Target, an HTH arsR-type domain-containing protein: MDLLEIFKALSNPTRLQILKGLKDPAKNFPPQDEGDVHTVGVCVSSIQEGIGLSQSTVSGYLATLQRVGLVEVRRIGQWTYYKRNEATISALAEIIGKDL

Starting antibody Fv: VH: QVQLVQSGAEVKKPGASVKVSCKASGYTFTIYLIHWVRQAPGQGLEWMGRIGQDEDYAKYAPRLQDRVTMTRDTSTSTVYMELSSLRSEDTAVYYCARDEELTFDYWGQGTTVTVSS VL: DVVMTQSPLSLPVTLGQPASISCKSSQSLLNQNGDSNLNWFQQRPGQSPRRLIYEASNRDSGVPDRFSGSGSGTDFTLKISRVEAEDVGVYYCMQYYQSRPTFGQGTRLEIK

Computed backbone of the complex, before any changes:
Amino acid sequence: MDLLEIFKALSNPTRLQILKGLKDPAKNFPPQDEGDVHTVGVCVSSIQEGIGLSQSTVSGYLATLQRVGLVEVRRIGQWTYYKRNEATISALAEIIGKDL
Amino acid sequence: QVQLVQSGAEVKKPGASVKVSCKASGYTFTIYLIHWVRQAPGQGLEWMGRIGQDEDYAKYAPRLQDRVTMTRDTSTSTVYMELSSLRSEDTAVYYCARDEELTFDYWGQGTTVTVSS
Amino acid sequence: DVVMTQSPLSLPVTLGQPASISCKSSQSLLNQNGDSNLNWFQQRPGQSPRRLIYEASNRDSGVPDRFSGSGSGTDFTLKISRVEAEDVGVYYCMQYYQSRPTFGQGTRLEIK
């Protein structure tokens, strides 16, 4: 876990909004054609619609979150899905509460 | 506290354009979508469109997409809705509304636009 | 588009009596949490709309507990347990779950 890179990734209002939205994806994003949002995650088009940005901009924000391990990506056919990495987020919470 | 304050009433002739502003305060402006909803006299609510966090990416009601443009100015926390080629049926009160979690939690006070020959 | 149908469209009520407004959706509003994206707004005369209920049954902050929402999927109800003079106005249901927001036609509540 690269703690400094995680904090840099979190230092953006839109990336925080995306991450918070993924905490309750069925509530925070419009429906997707396929895939259970709890098991495979939210497809890029649903995230794009919920956030209100171009697909390329949203993909860039998601790539930043994925690079530091805050989200997981899963590709099924032509669909790309993103889901919170709960292991990473739990580990981060432990570090903040005990070591920082 | 969250506020959406809209520009004042407008009277226009058919064929003109109108640009209504919605100034936001009390929250992080850049991370919320703003929608525009209008209401003709004695009628219900009609969704016109929304603008996202990027001015290049807005979504409009298909009925209006050829005549409506939505823009934003982050430095003044203001959203704009411009409706061109005005017709008498565009006479309405125009509202901005903040999108949170697929619902509208705050609304502007409304802007009356009257189109008369 | 998802069509939202309200009934009645006009609702005269005696002060202090209950009122009930129905809203039906042409498609299910059920999300993958089992909750329904159905919103109720109140518009008092000369004012902008105000959110009353979100997610079918959750009262917004500052909304009196005499207002309650119920229903799931396609059939929804807004109830006012005891109508007060300040409740006069038009009530709209709205969905935002499918593609874009759509509103019911409105129900005009009046004191008779």
């Amino acid at each position: 876990m690269d703690l400094l890179e995680i904090f840099k990734a979190l230092s953006n209002p839109t990336r925080l909004q995306i991450l918070k939205g993924l905490k309750d994806p069925a509530k925070n994003f419009p429906p997707q054609d396929e895939g259970d949002v709890h098991t495979v995650g939210v497809c890029v088009s649903s995230i794009q619609e919920g956030i209100g940005l171009s697909q390329s901009t949203v993909s860039g924000y998601l790539a930043t979150l994925q690079r530091v391990g805050l989200v997981e990506v899963r590709r099924i056919g032509q669909w790309t899905y993103y889901k919170r990495n709960e292991a990473t987020i739990s580990a981060l919470a432990e570090i903040i509460g005990k070591d920082l | 506290q969250v506020q959406l304050v809209q520009s004042g009433a407008e009277v226009k002739k058919p064929g003109a354009s109108v640009k209504v502003s919605c100034k936001a305060s009390g929250y992080t402006f850049t991370i919320y979508l703003i929608h525009w909803v209008r209401q003709a006299p004695g009628q219900g609510l009609e969704w016109m469109g929304r603008i996202g966090q990027d001015e290049d990416y807005a979504k409009y009601a298909p009925r209006l997409q050829d005549r409506v443009t939505m823009t934003r100015d982050t430095s003044t926390s203001t959203v704009y809705m411009e409706l061109s080629s005005l017709r008498s049926e565009d006479t309405a009160v125009y509202y901005c509304a903040r999108d949170e979690e697929l619902t509208f939690d705050y609304w502007g006070q409304g802007t009356t636009v009257t189109v008369s020959s | 588009d998802v069509v939202m149908t309200q009934s009645p469209l006009s609702l005269p009520v005696t002060l202090g009596q209950p009122a009930s407004i129905s809203c039906k959706s042409s498609q299910s509003l059920l999300n993958q949490n089992g909750d329904s994206n159905l919103n109720w707004f109140q518009q008092r005369p000369g004012q902008s709309p105000r959110r009353l209920i979100y997610e079918a049954s959750n009262r917004d902050s500052g909304v009196p507990d005499r207002f309650s929402g119920s229903g799931s999927g396609t059939d929804f109800t807004l109830k006012i347990s005891r109508v007060e003079a300040e409740d006069v106005g038009v009530y709209y249901c709205m969905q935002y779950y499918q593609s874009r927001p759509t509103f019911g036609q409105g129900t005009r509540l009046e004191i008779k």

The site spanned helical target residues, including P13, T14, Q17, A26 to N28 and Q48 to I51, and loop residues, including D24, F29 to P31, G35 to H38 and G52 to S54. Antibody residues are marked VH or VL, and numbering runs sequentially along each chain instead of following an antibody scheme. None of these antibodies was made or assayed; all structures and outcomes are predictions.

The first design combined VH Y57→R with VL Q32→S and was expected to reduce affinity greatly relative to the start. VH Y57, in CDR-H2, had hydrogen-bonded to target Q48 and rested against Q48, G52 and L53. VL Q32, in CDR-L1, had bonded to the backbone of target G35 and V37. Arginine lacks a broad aromatic ring and serine lacks glutamine's reach, but no reliable complex was obtained and the two effects could not be separated.

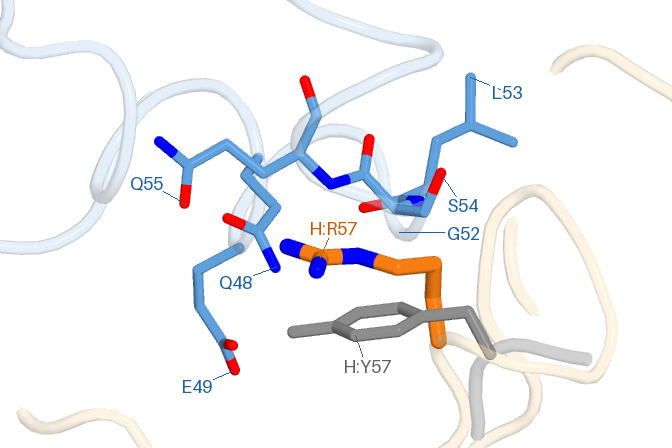
VH Y57→R overlaid on the earlier pose near target Q48, G52 and L53, with the old side chain gray, the new one orange and target residues blue. The close-ups each come from a single predicted structure, whose polar contacts are dashed; the description keeps to bonds found in a majority of the models.

VL N31→V, made alone on the starting design, was also expected to reduce affinity sharply. This CDR-L1 asparagine had touched target A26 and hydrogen-bonded to its backbone. Valine is similar in size, but its branched hydrocarbon side chain cannot form that bond, which may be why the variant could not be placed with confidence.

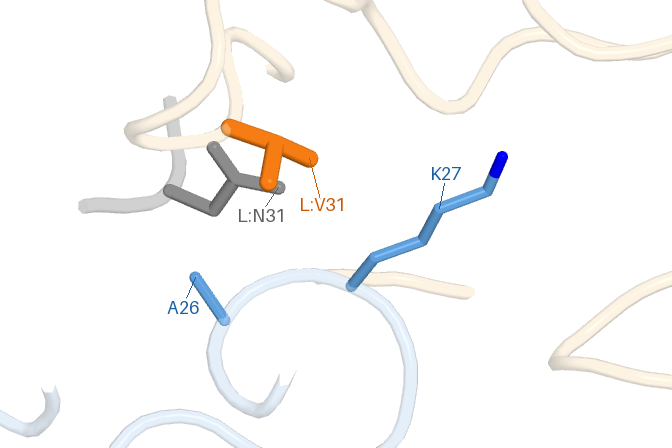
VL N31→V beside target A26 and K27.

Together, VH D54→E and VL Q98→Y were expected to enhance affinity. In CDR-H2, glutamate lay against target L53 just as aspartate had. In CDR-L3, glutamine had only grazed target P31, whereas tyrosine packed against it. Aromatic rings often pair well with proline, a plausible source of the gain, although neither substitution was examined alone. Both were carried forward.

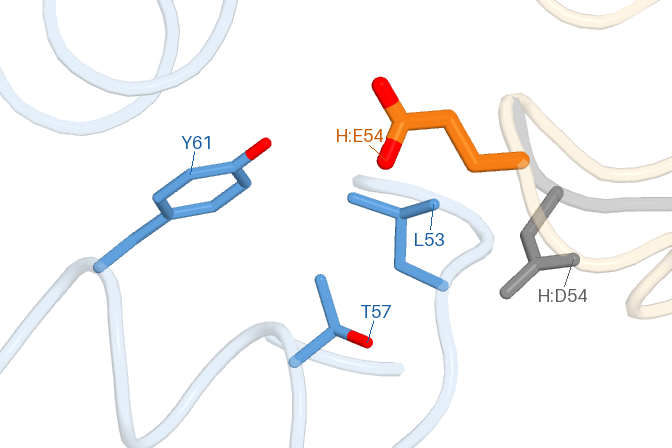
VH D54→E with target L53, T57 and Y61.

With VH L102→E, affinity was expected to fall far below that of the best design so far. The CDR-H3 leucine had made only glancing contact with target K27, F29 and P30, yet its replacement left the binding mode uncertain. Despite the nearby lysine, a carboxylate was probably costly to strip of water beside phenylalanine and proline.

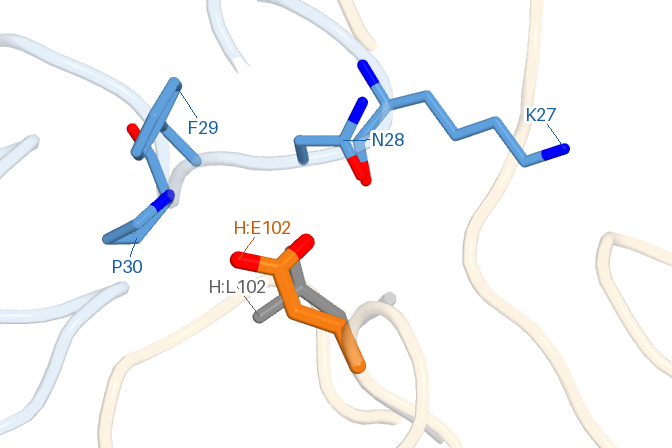
VH L102→E superimposed on the earlier pose, with target K27, N28, F29 and P30.

VL N33→I, in CDR-L1, was expected to reduce affinity greatly. The asparagine had hydrogen-bonded to target D24 and H38 while resting on A26. No dependable pose emerged for the variant, but isoleucine's nonpolar side chain would presumably have left both polar partners unsatisfied.

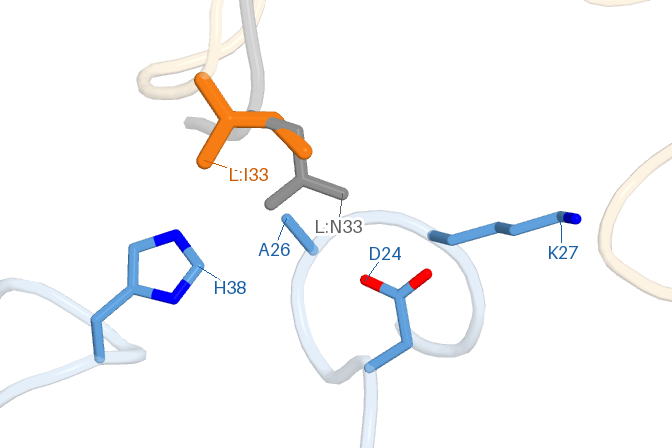
VL N33→I laid over the earlier pose, among target D24, A26, K27 and H38.

The next design paired VH Q53→M with VL N31→F, and a large reduction in affinity was expected. From CDR-H2, VH Q53 had bonded to target T14, Q17 and the backbone of I51, packed against I51 and L53, and shared a main-chain hydrogen bond with target G52. Methionine offered similar length without the amide. Phenylalanine, meanwhile, added bulk where VL N31 had met target A26. Either change could account for the lack of a convincing complex.

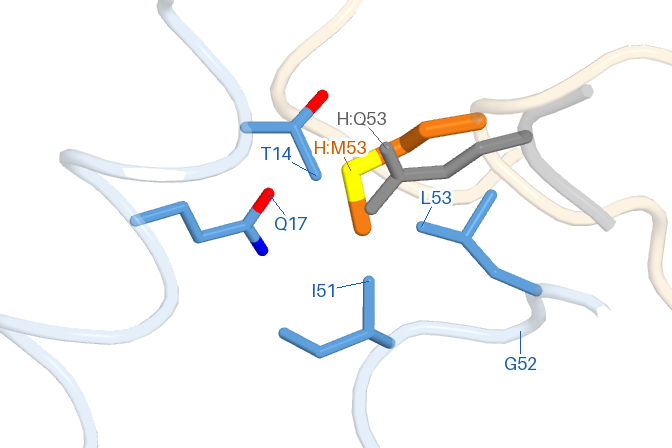
VH Q53→M with target T14, Q17, I51, G52 and L53.

On its own, VL Q32→S was expected to reduce affinity. Serine formed hydrogen bonds to target H38 through both its side chain and its backbone, but glutamine's bonds to the G35 and V37 backbone were gone, as was its packing on V37. The new bonds apparently did not repay the loss of the longer side chain's fit against this loop.

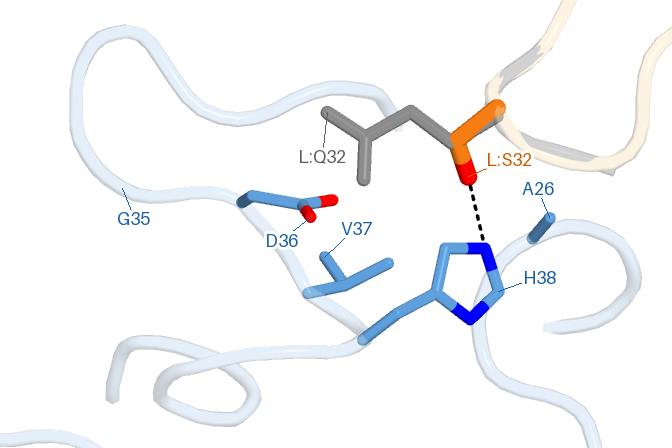
VL Q32→S beside target A26 and the loop from G35 to H38.

VH G52→D was expected to reduce affinity severely. This CDR-H2 glycine had only brushed the target's own G52, and the variant had no trustworthy pose. Glycine permits close approach and unusual backbone angles, so aspartate may have crowded the target or distorted the loop carrying VH Q53.

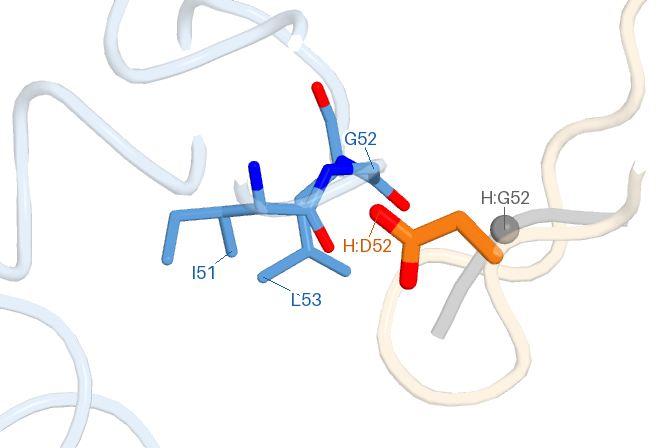
VH G52→D overlaid on the earlier pose, facing target I51, G52 and L53.

Combining VH Q53→F with VL Q32→R was likewise expected to reduce affinity greatly. Phenylalanine could not reproduce the side-chain bonds to target T14, Q17 and I51. Arginine can donate hydrogen bonds, but it brought extra length and a charge to the place where glutamine had met target G35 and V37. Because the complex was not confidently modelled, each substitution's share remained unknown.

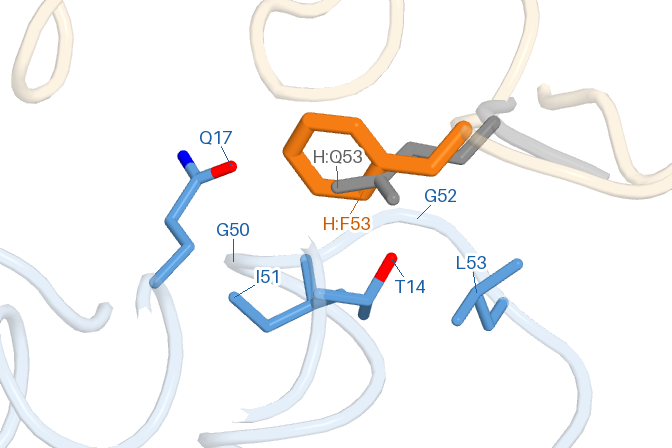
VH Q53→F near target T14, Q17 and G50 to L53.

For VH I31→H with VL Q32→L, the expectation was a steep reduction in affinity. The CDR-H1 isoleucine had packed against target P13 and bonded through its backbone to Q17. The design thus put a polar ring at a hydrophobic contact while removing the VL amide that bonded to target G35 and V37. Either mismatch may have mattered, and no reliable structure was available to distinguish them.

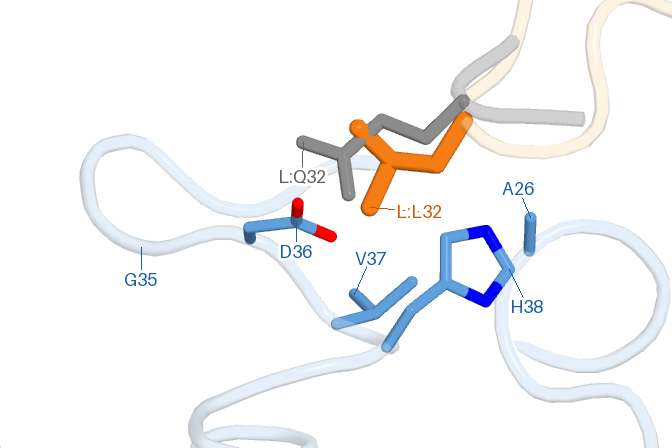
VL Q32→L superimposed on the earlier pose, with target G35, D36, V37 and H38.

VL N33→Q was expected to reduce affinity greatly. Glutamine retained the amide with which asparagine had engaged target D24 and H38, adding only a methylene group, yet the pose became uncertain. Taken with the isoleucine result, this suggested that the position needed both polar chemistry and a particular length.

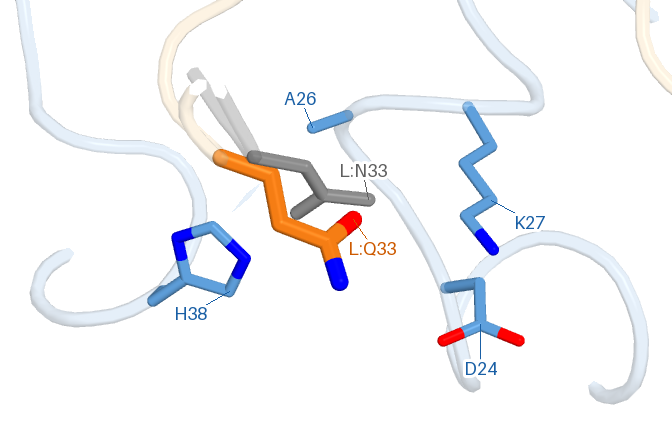
VL N33→Q with target D24, A26, K27 and H38.

VH D99→Q, in CDR-H3, was expected to enhance affinity greatly. Aspartate had made no consistent target contact, and glutamine only skimmed target G50, although VH L102 now packed against target K27. These modest changes did not fully explain so large a gain. One possibility was that a neutral amide was easier to bury near the interface than a charge. The substitution joined VH E54 and VL Y98 in the best design so far.

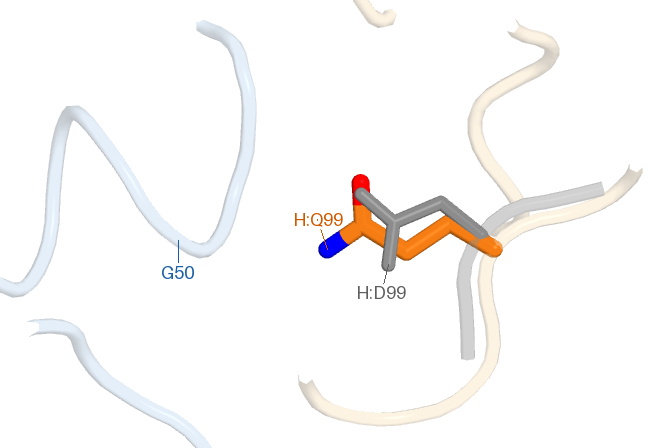
VH D99→Q near target G50.

On this new background, VL Q32→H was expected to reduce affinity. Glutamine had packed against target V37, bonded to that residue's backbone and used its own backbone to bond to H38. Histidine lay against both target residues but formed neither bond, suggesting that packing alone was an incomplete replacement.

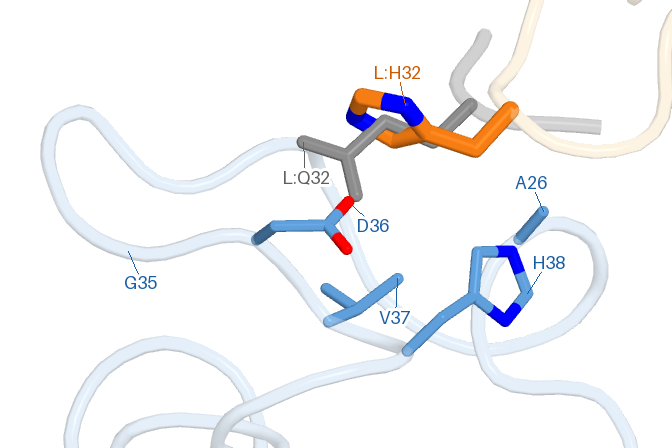
VL Q32→H beside target G35, D36, V37 and H38.

VL P101→A was expected to enhance affinity and was carried forward. Neither residue at this CDR-L3 position made steady contact with the target, and VH L102 lost its packing against target K27, so the contacts did not explain the improvement. Removing proline's backbone constraint may have let the loop settle more favorably.

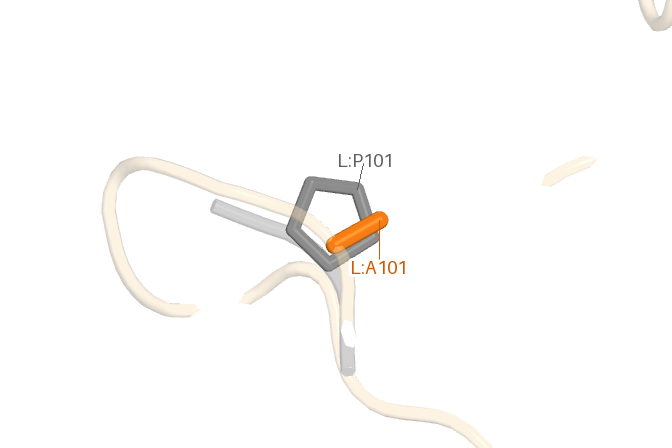
VL P101→A, with no target residue close enough to be drawn.

VL N31→H together with VL Q32→S was expected to reduce affinity sharply against the best design so far. Histidine touched target A26 and V37 but lost asparagine's bond to the A26 backbone. Serine bonded to target D36 in place of G35 and V37. Elsewhere, VL N33 lost its bond to target D24, while VH L102 regained its packing against K27. The pair appeared to disturb the CDR-L1 hydrogen-bond network beyond the substituted positions.

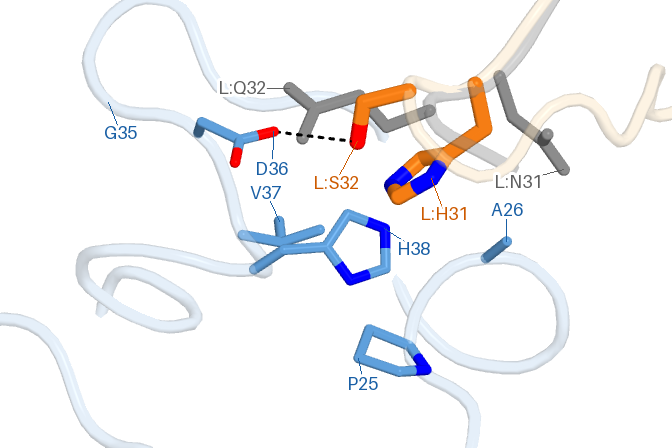
VL N31→H and VL Q32→S with target P25, A26 and G35 to H38.

The best design overall carried VH D54→E, VH D99→Q, VL Q98→Y and VL P101→A, which together were expected to enhance affinity greatly over the start.

Its sequence was: VH: QVQLVQSGAEVKKPGASVKVSCKASGYTFTIYLIHWVRQAPGQGLEWMGRIGQEEDYAKYAPRLQDRVTMTRDTSTSTVYMELSSLRSEDTAVYYCARQEELTFDYWGQGTTVTVSS VL: DVVMTQSPLSLPVTLGQPASISCKSSQSLLNQNGDSNLNWFQQRPGQSPRRLIYEASNRDSGVPDRFSGSGSGTDFTLKISRVEAEDVGVYYCMQYYYSRATFGQGTRLEIK

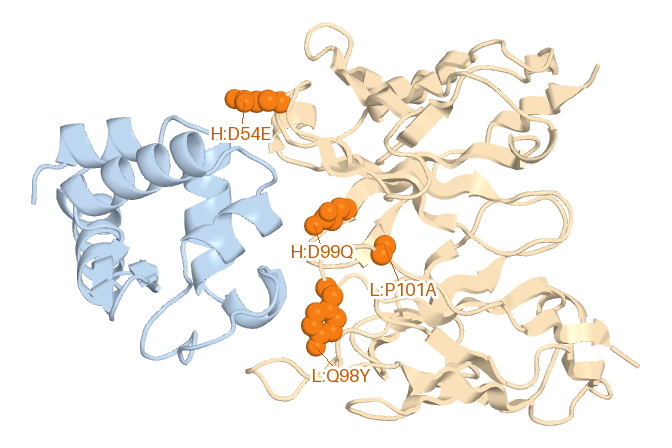
The whole final complex, with the target pale blue, the antibody pale orange and side chains that differ from the start shown as orange spheres.

Against this target, the predictions favored amides of the appropriate length at the main polar contacts. In CDR-L1, these were VL N31 for the backbone of target A26, VL Q32 for the backbone of G35 and V37, and VL N33 for D24 and H38. In CDR-H2, VH Q53 linked target T14, Q17 and I51, while VH Y57 bonded to Q48 and covered the adjoining loop, although both were replaced only in paired substitutions. The basic VH R50 and VH K59, never varied, engaged target E49.

Around these contacts, the favored design placed nonpolar or aromatic side chains against target prolines: VH I31 on P13, VH L102 on P30 and its neighbors, and VL Y97 and VL Y98 on P31, the latter introduced together with VH E54. At positions with little direct contact, the predictions preferred neutral glutamine to aspartate at VH 99 and alanine to proline at VL 101. They argued against acidic side chains at VH 52 and VH 102, and against shortening, lengthening or removing the CDR-L1 amide side chains, even where a replacement offered new contacts.